The target was a bacterial universal stress protein.

Target sequence: MFKEIIVAIDGSTHSHKALDYAKELAEQYGATLRLVHAFPHTSDFLGYDEYESLIARRENAGQLILDEARQRLGEIPFPVEEELLEGPSAKAILSVAETRHADLIIMGTHGRGSLQGFLLGSVSQKVIHHAHCPVMVVR

Starting binder: MLTKKDYENLVEEIAEEILAKGPELLFDDEFSYKYAVEEAKKLFPNISSLGVIASLDDYMAEARKKQ

Here is the predicted structure of the unmutated complex.
Amino acid sequence: MFKEIIVAIDGSTHSHKALDYAKELAEQYGATLRLVHAFPHTSDFLGYDEYESLIARRENAGQLILDEARQRLGEIPFPVEEELLEGPSAKAILSVAETRHADLIIMGTHGRGSLQGFLLGSVSQKVIHHAHCPVMVVR
Amino acid sequence: MLTKKDYENLVEEIAEEILAKGPELLFDDEFSYKYAVEEAKKLFPNISSLGVIASLDDYMAEARKKQ
């Protein structure tokens, strides 16, 4: 049933694990897989020239993160698209999901396990709270 | 005059403060960057916000590799 699957990518082991699940699902359903990376929104703290130099640095770093994810996918029989945008991360993920009519969002979480159970990362919590499609969180 | 190493040390201390407040907050980019700039300016009122933010970017990239 999935035609458009978003996976949030931040270069972490958890996001790469999320990508592995997304790859399997996209292959099974013949879906487009959309890789989304958001760099922080910090323009409120900076003057114009500082912002411009930081954005260039962040765009370069973000593209390397997406390139690494693309290499991890290897050969695939489904379309792959990339989105590189300014955060905040939860807003960016949700915005892409709405604009692209995503059927599923897949993301890793930076949560913490404990004897009382697993604590989700706050980006994952925000995405789950506001998403209009299923969200799969990968531990 | 703060060096690159001074910014790195300051950011590491601030990140540890964030982790103590809640482990979910470190990678919350709506919280962590604002907190870091605000705390850095309390200690060094004339500190470069760009320096803090760029150093936090480096810290976060390294921290994500360990996750």

All structures and binding effects here were computed, and would need confirming by experiment.

## Mutant 1

We looked at D29T, K34E and R64Q together. The predicted call: greatly reduced binding. The binder's Asp29 had hydrogen-bonded to target Ser89, its Lys34 had rested against target Phe45, and its Arg64 had formed a salt bridge with target Asp10. The mutant found no reliable pose, and no single mutation could be blamed.

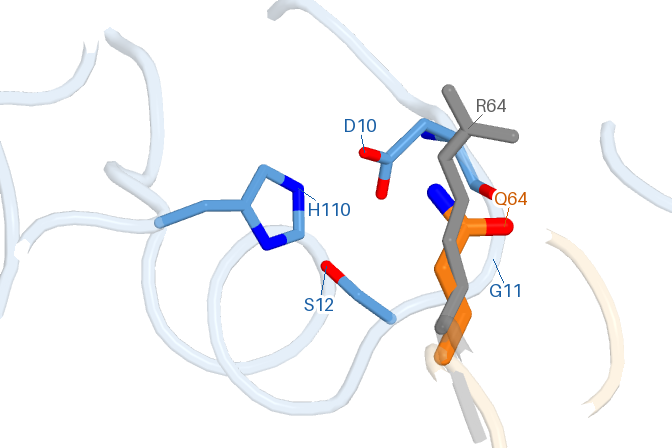
R64Q overlaid on the earlier pose near target Asp10 and Ser12, with the old side chain gray, the new one orange and target residues blue. Dashes in these pictures mark polar contacts in a single prediction; the text counts only contacts that most of the models share.

## Mutant 2

When D28N, D29R and D57N were introduced, the modelled complex was far weaker. These binder aspartates had engaged target Lys126, Ser89 and Arg58, respectively. No convincing pose remained, perhaps because so much negative charge had left a binder facing basic residues.

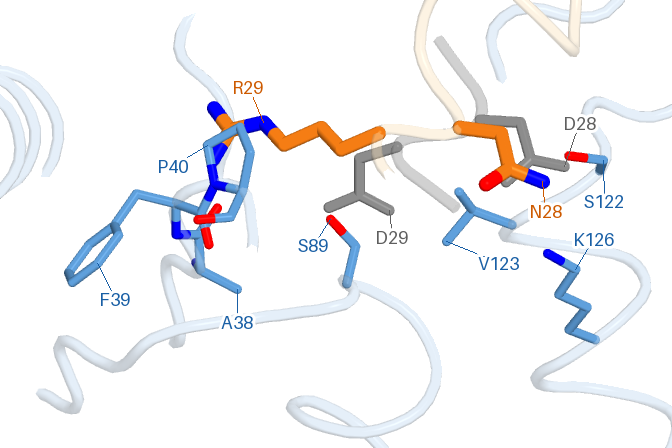
D29R and D28N overlaid on the earlier pose near target Ser89, Ser122 and Lys126.

## Mutant 3

D28H, L50H and A54E were flagged as probably much looser than the incumbent. Binder position 28 gave up its acid, while polar side chains replaced Leu50, which had touched target Leu46, Glu50 and Leu54, and Ala54, which had grazed target Arg57. The placement was too uncertain to show new contacts.

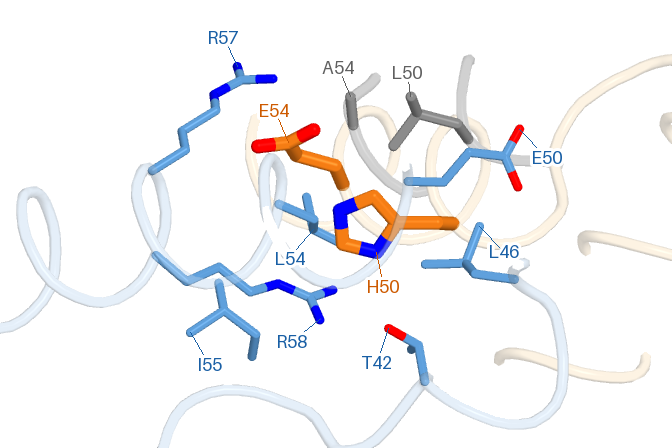
L50H and A54E overlaid on the earlier pose near target Leu46, Leu54 and Arg57.

## Mutant 4

Next came Q67R, at the binder's C-terminus. The predicted call: reduced binding. Arginine kept glutamine's backbone hydrogen bonds to target Thr13 and its contact with target His110, even adding a hydrogen bond to the His110 backbone. The contacts did not explain the decline.

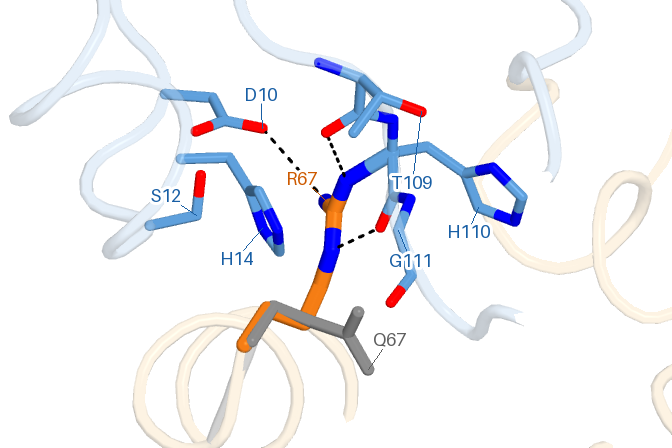
Q67R near target His110 and Gly111.

## Mutant 5

With D28M alone, the predicted complex was much weaker and had no dependable pose. In a binder loop, Asp28 had hydrogen-bonded to target Ser122 and paired with target Lys126. Methionine is uncharged and bonds poorly to hydroxyls, so the result suggested that this aspartate was an anchor.

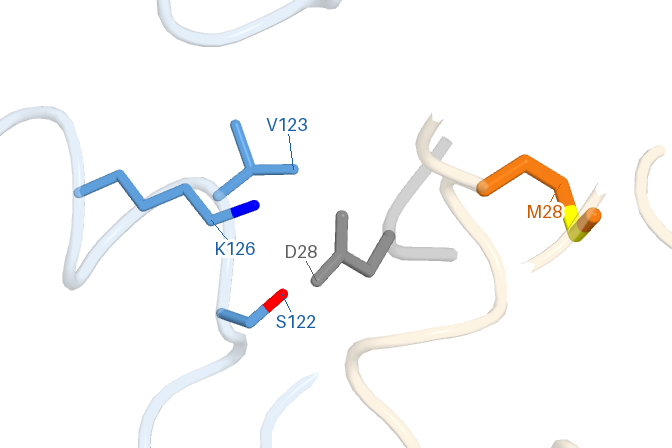
D28M overlaid on the earlier pose near target Ser122 and Lys126.

## Mutant 6

I53S was expected to bind more loosely than the incumbent. In the binder's fourth helix, Ile53 had nestled among target Thr42, Phe45, Leu46 and Leu54. Serine made only a backbone hydrogen bond to target Arg58, and the binder's Lys34 and Val37 lost touch with Phe45. New salt bridges elsewhere apparently could not replace that hydrophobic packing.

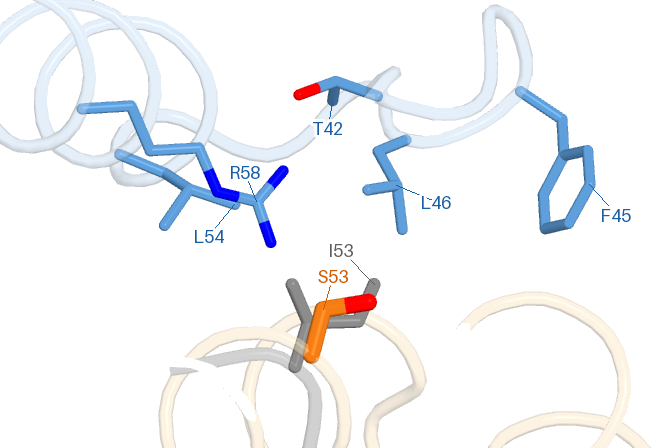
I53S near target Thr42, Phe45, Leu46 and Leu54.

## Mutant 7

We turned to F27L, L50V and D58E. The predicted call: sharply reduced binding, with no trustworthy pose. The binder lost an aromatic ring against target His110, shortened its reach toward target Leu46 and Leu54, and lengthened the acid paired with target Arg57. Though conservative, these mutations may together have spoiled the fit.

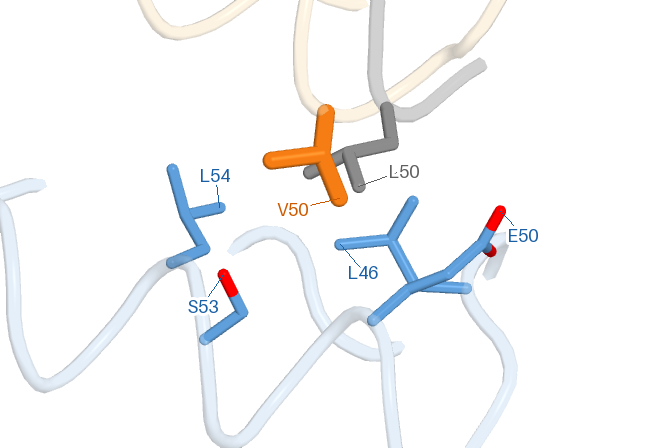
L50V near target Leu46, Glu50 and Leu54.

## Mutant 8

When A54I was introduced, the modelled complex was tighter. The binder's alanine had only brushed target Arg57, whereas isoleucine packed against it. Arginine has a hydrocarbon stem beneath its charged tip, which plausibly suited the larger nonpolar neighbour. This mutant became the incumbent.

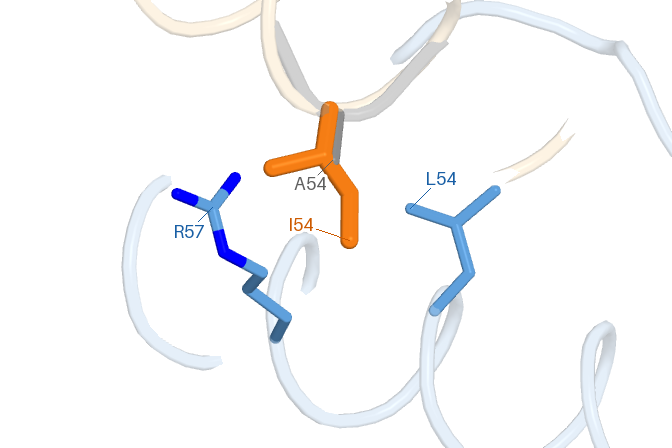
A54I near target Leu54 and Arg57.

## Mutant 9

A36V, I53L and R64Y came out as probably tighter than the incumbent. Binder position 36 had no lasting target contact before or after. Leu53 kept target Thr42, Leu46 and Leu54 but let go of Phe45. Tyr64 gave up arginine's salt bridge and lay against target Asp10 and His110, so that charge pair seemed dispensable. The credit could not be divided, and all three mutations were carried forward.

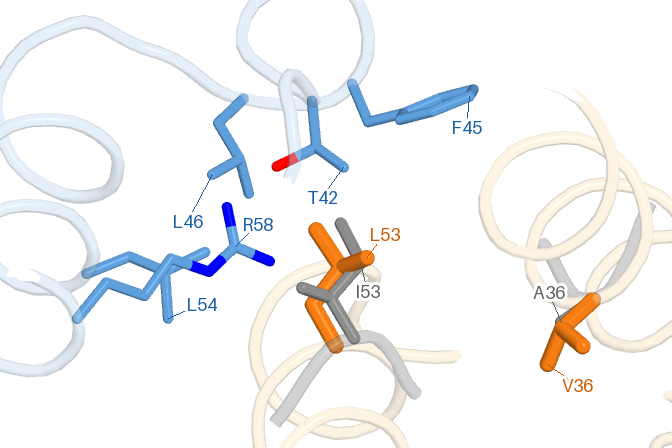
I53L and A36V, with target Thr42, Phe45, Leu46 and Leu54.

## Mutant 10

We then examined D29G, L50F and L53Y. The predicted call: much poorer binding. Glycine removed the binder side chain that had engaged target Pro88 and Ser89, while two aromatic rings replaced leucines beside target Leu54. Lost hydrogen bonding or crowding might have been responsible, but no credible pose emerged to tell us.

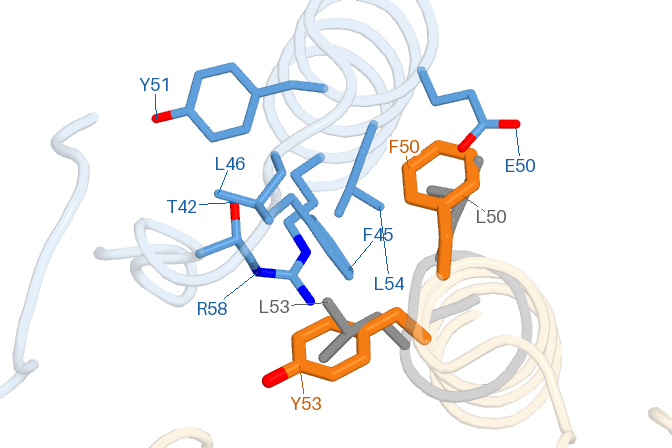
L53Y and L50F near target Thr42, Leu46 and Leu54.

## Mutant 11

Once I54L, D57E and D58T were in place, the computed complex was far weaker, without a settled pose. The binder's Ile54 had by now only skimmed the target, but its Asp57 had paired with target Arg57 and Arg58, and its Asp58 with Arg57. Lengthening one acid and removing the other may have upset that network.

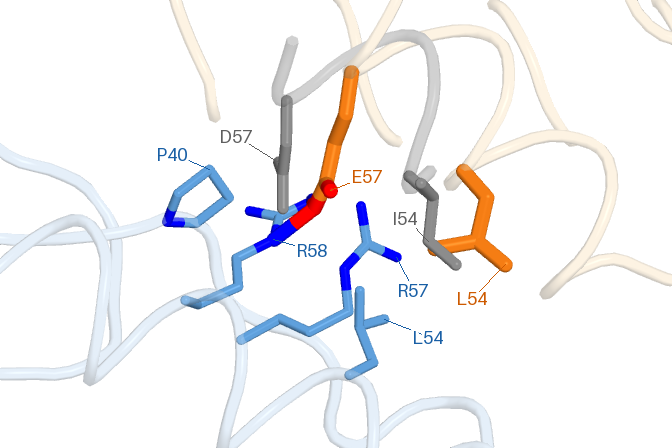
D57E and I54L near target Arg57 and Arg58.

## Mutant 12

L2K was flagged as probably far looser than the incumbent. Neither residue, near the binder's N-terminus, touched the target consistently. Yet the binder's Pro23, Asp29 and Tyr64 lost packing against target Arg112, Ser89 and His110, respectively. The effect seemed indirect, perhaps acting through the binder's fold.

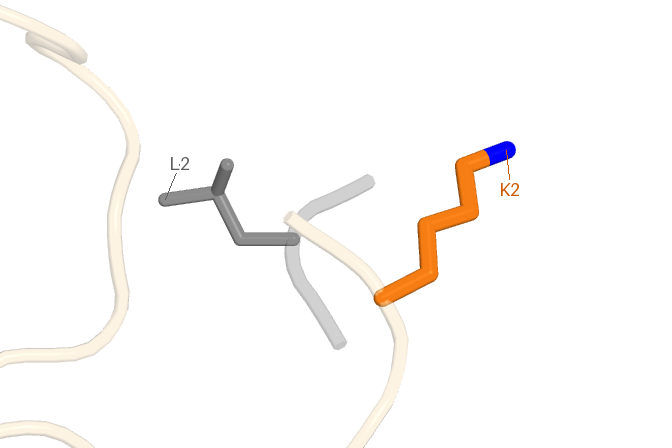
L2K, with no target residue close enough to be drawn.

## Mutant 13

We considered L19T, P23F and I54L. The predicted call: strongly reduced binding. On the binder, Thr19 newly grazed target Leu115, Phe23 lost proline's contact with target Arg112, and Leu54 leaned on target Arg57. The pose shifted, taking binder Phe27 off target His110 and moving binder Asp28 from target Ser122 to Ser89. That rearrangement may have accounted for the loss.

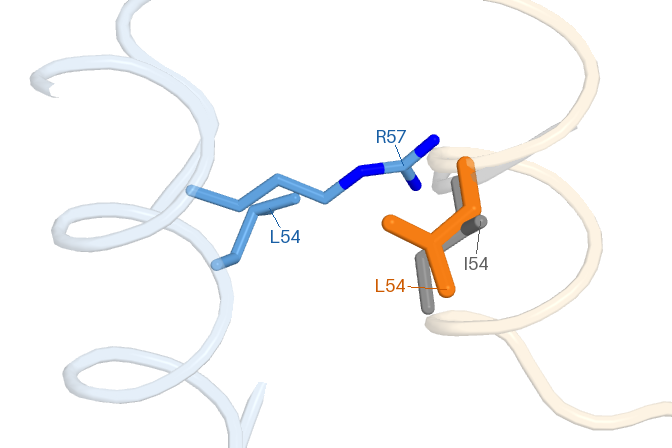
I54L near target Leu54 and Arg57.

## Mutant 14

When D28S, V37N and Y64N were combined, the modelled complex was much weaker and could not be placed reliably. Binder position 28 lost the charge facing target Lys126. Polar asparagines replaced the valine against target Phe45 and the tyrosine against target His110, so all three sites could have suffered.

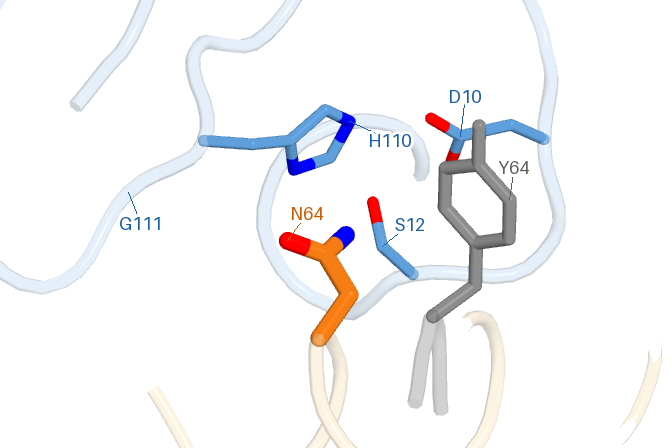
Y64N overlaid on the earlier pose near target Asp10 and His110.

## Mutant 15

F27Y, D28H and D58Y were predicted to be far looser than the incumbent. The binder's ring beside target His110 gained a hydroxyl, and the acids paired with target Lys126 and Arg57 disappeared. The pose was again uncertain, as it had been whenever binder Asp28 was replaced.

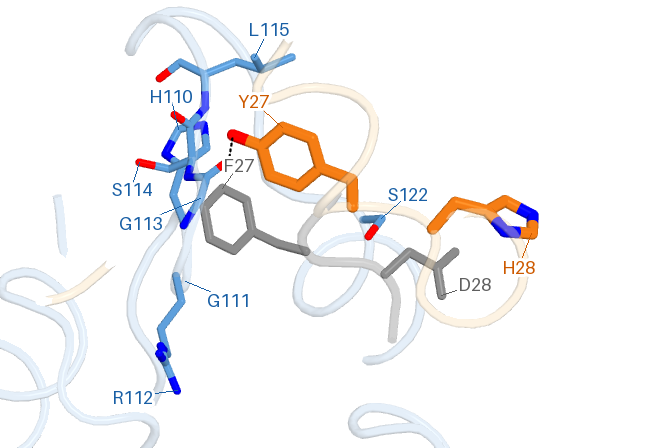
F27Y and D28H near target His110, Arg112 and Ser122.

## Mutant 16

We looked at S49A, L53Y and S55A. The predicted call: enhanced binding. The binder's Ala49 kept serine's contact with target Phe45, and position 55 stayed off the interface. Tyr53 retained leucine's packing on target Thr42, Leu46 and Leu54 and added a hydrogen bond to the backbone of target Asp44. Binder Lys41 took over from Lys34 against Phe45.

The new bond, or alanine's preference for helices, may have helped, though neither was isolated. Tyrosine's tolerance here suggested that mutant 10 had suffered from its other mutations or their combination. This became the incumbent.

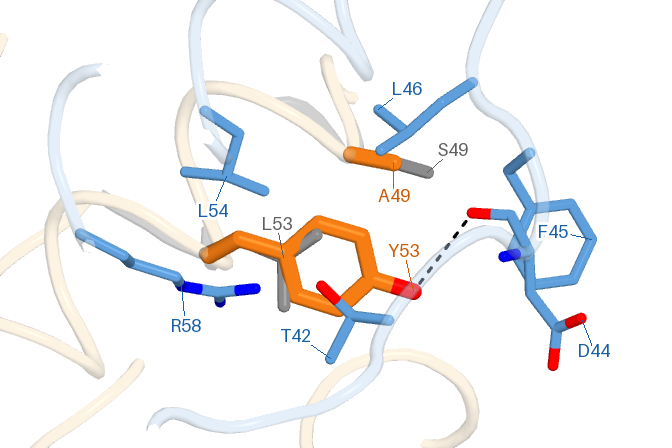
L53Y and S49A near target Asp44, Phe45 and Leu46.

## What the target asked of a binder

Mutant 16 was the best design overall, with far better predicted binding than the start. Relative to the starting sequence, it carried A36V, S49A, I53Y, A54I, S55A and R64Y.

Final binder: MLTKKDYENLVEEIAEEILAKGPELLFDDEFSYKYVVEEAKKLFPNISALGVYIALDDYMAEAYKKQ

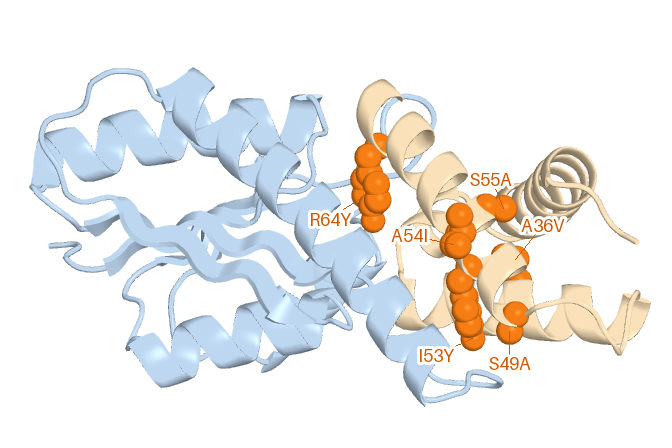
The whole final complex, with the target pale blue, the binder pale orange and side chains differing from the start as orange spheres.

The predictions favored acids on the binder: above all Asp28 against target Ser122 and Lys126, and also Asp29 at target Ser89, Glu30 at target Lys126, and Asp57 and Asp58 at the target's arginine pair. Only Asp28 was tested alone.

They also favored covering the target's Phe45, Leu46 and Leu54 with binder Val37, Ala49, Leu50 and a large side chain at 53, tyrosine in the best design. Binder Ile54 suited target Arg57, while the binder's Phe27 and Tyr64 set aromatic rings against target His110.

The changes to avoid, in these predictions, were removing the anchoring acids, putting a small polar residue at binder position 53, and placing lysine at position 2 or arginine at position 67.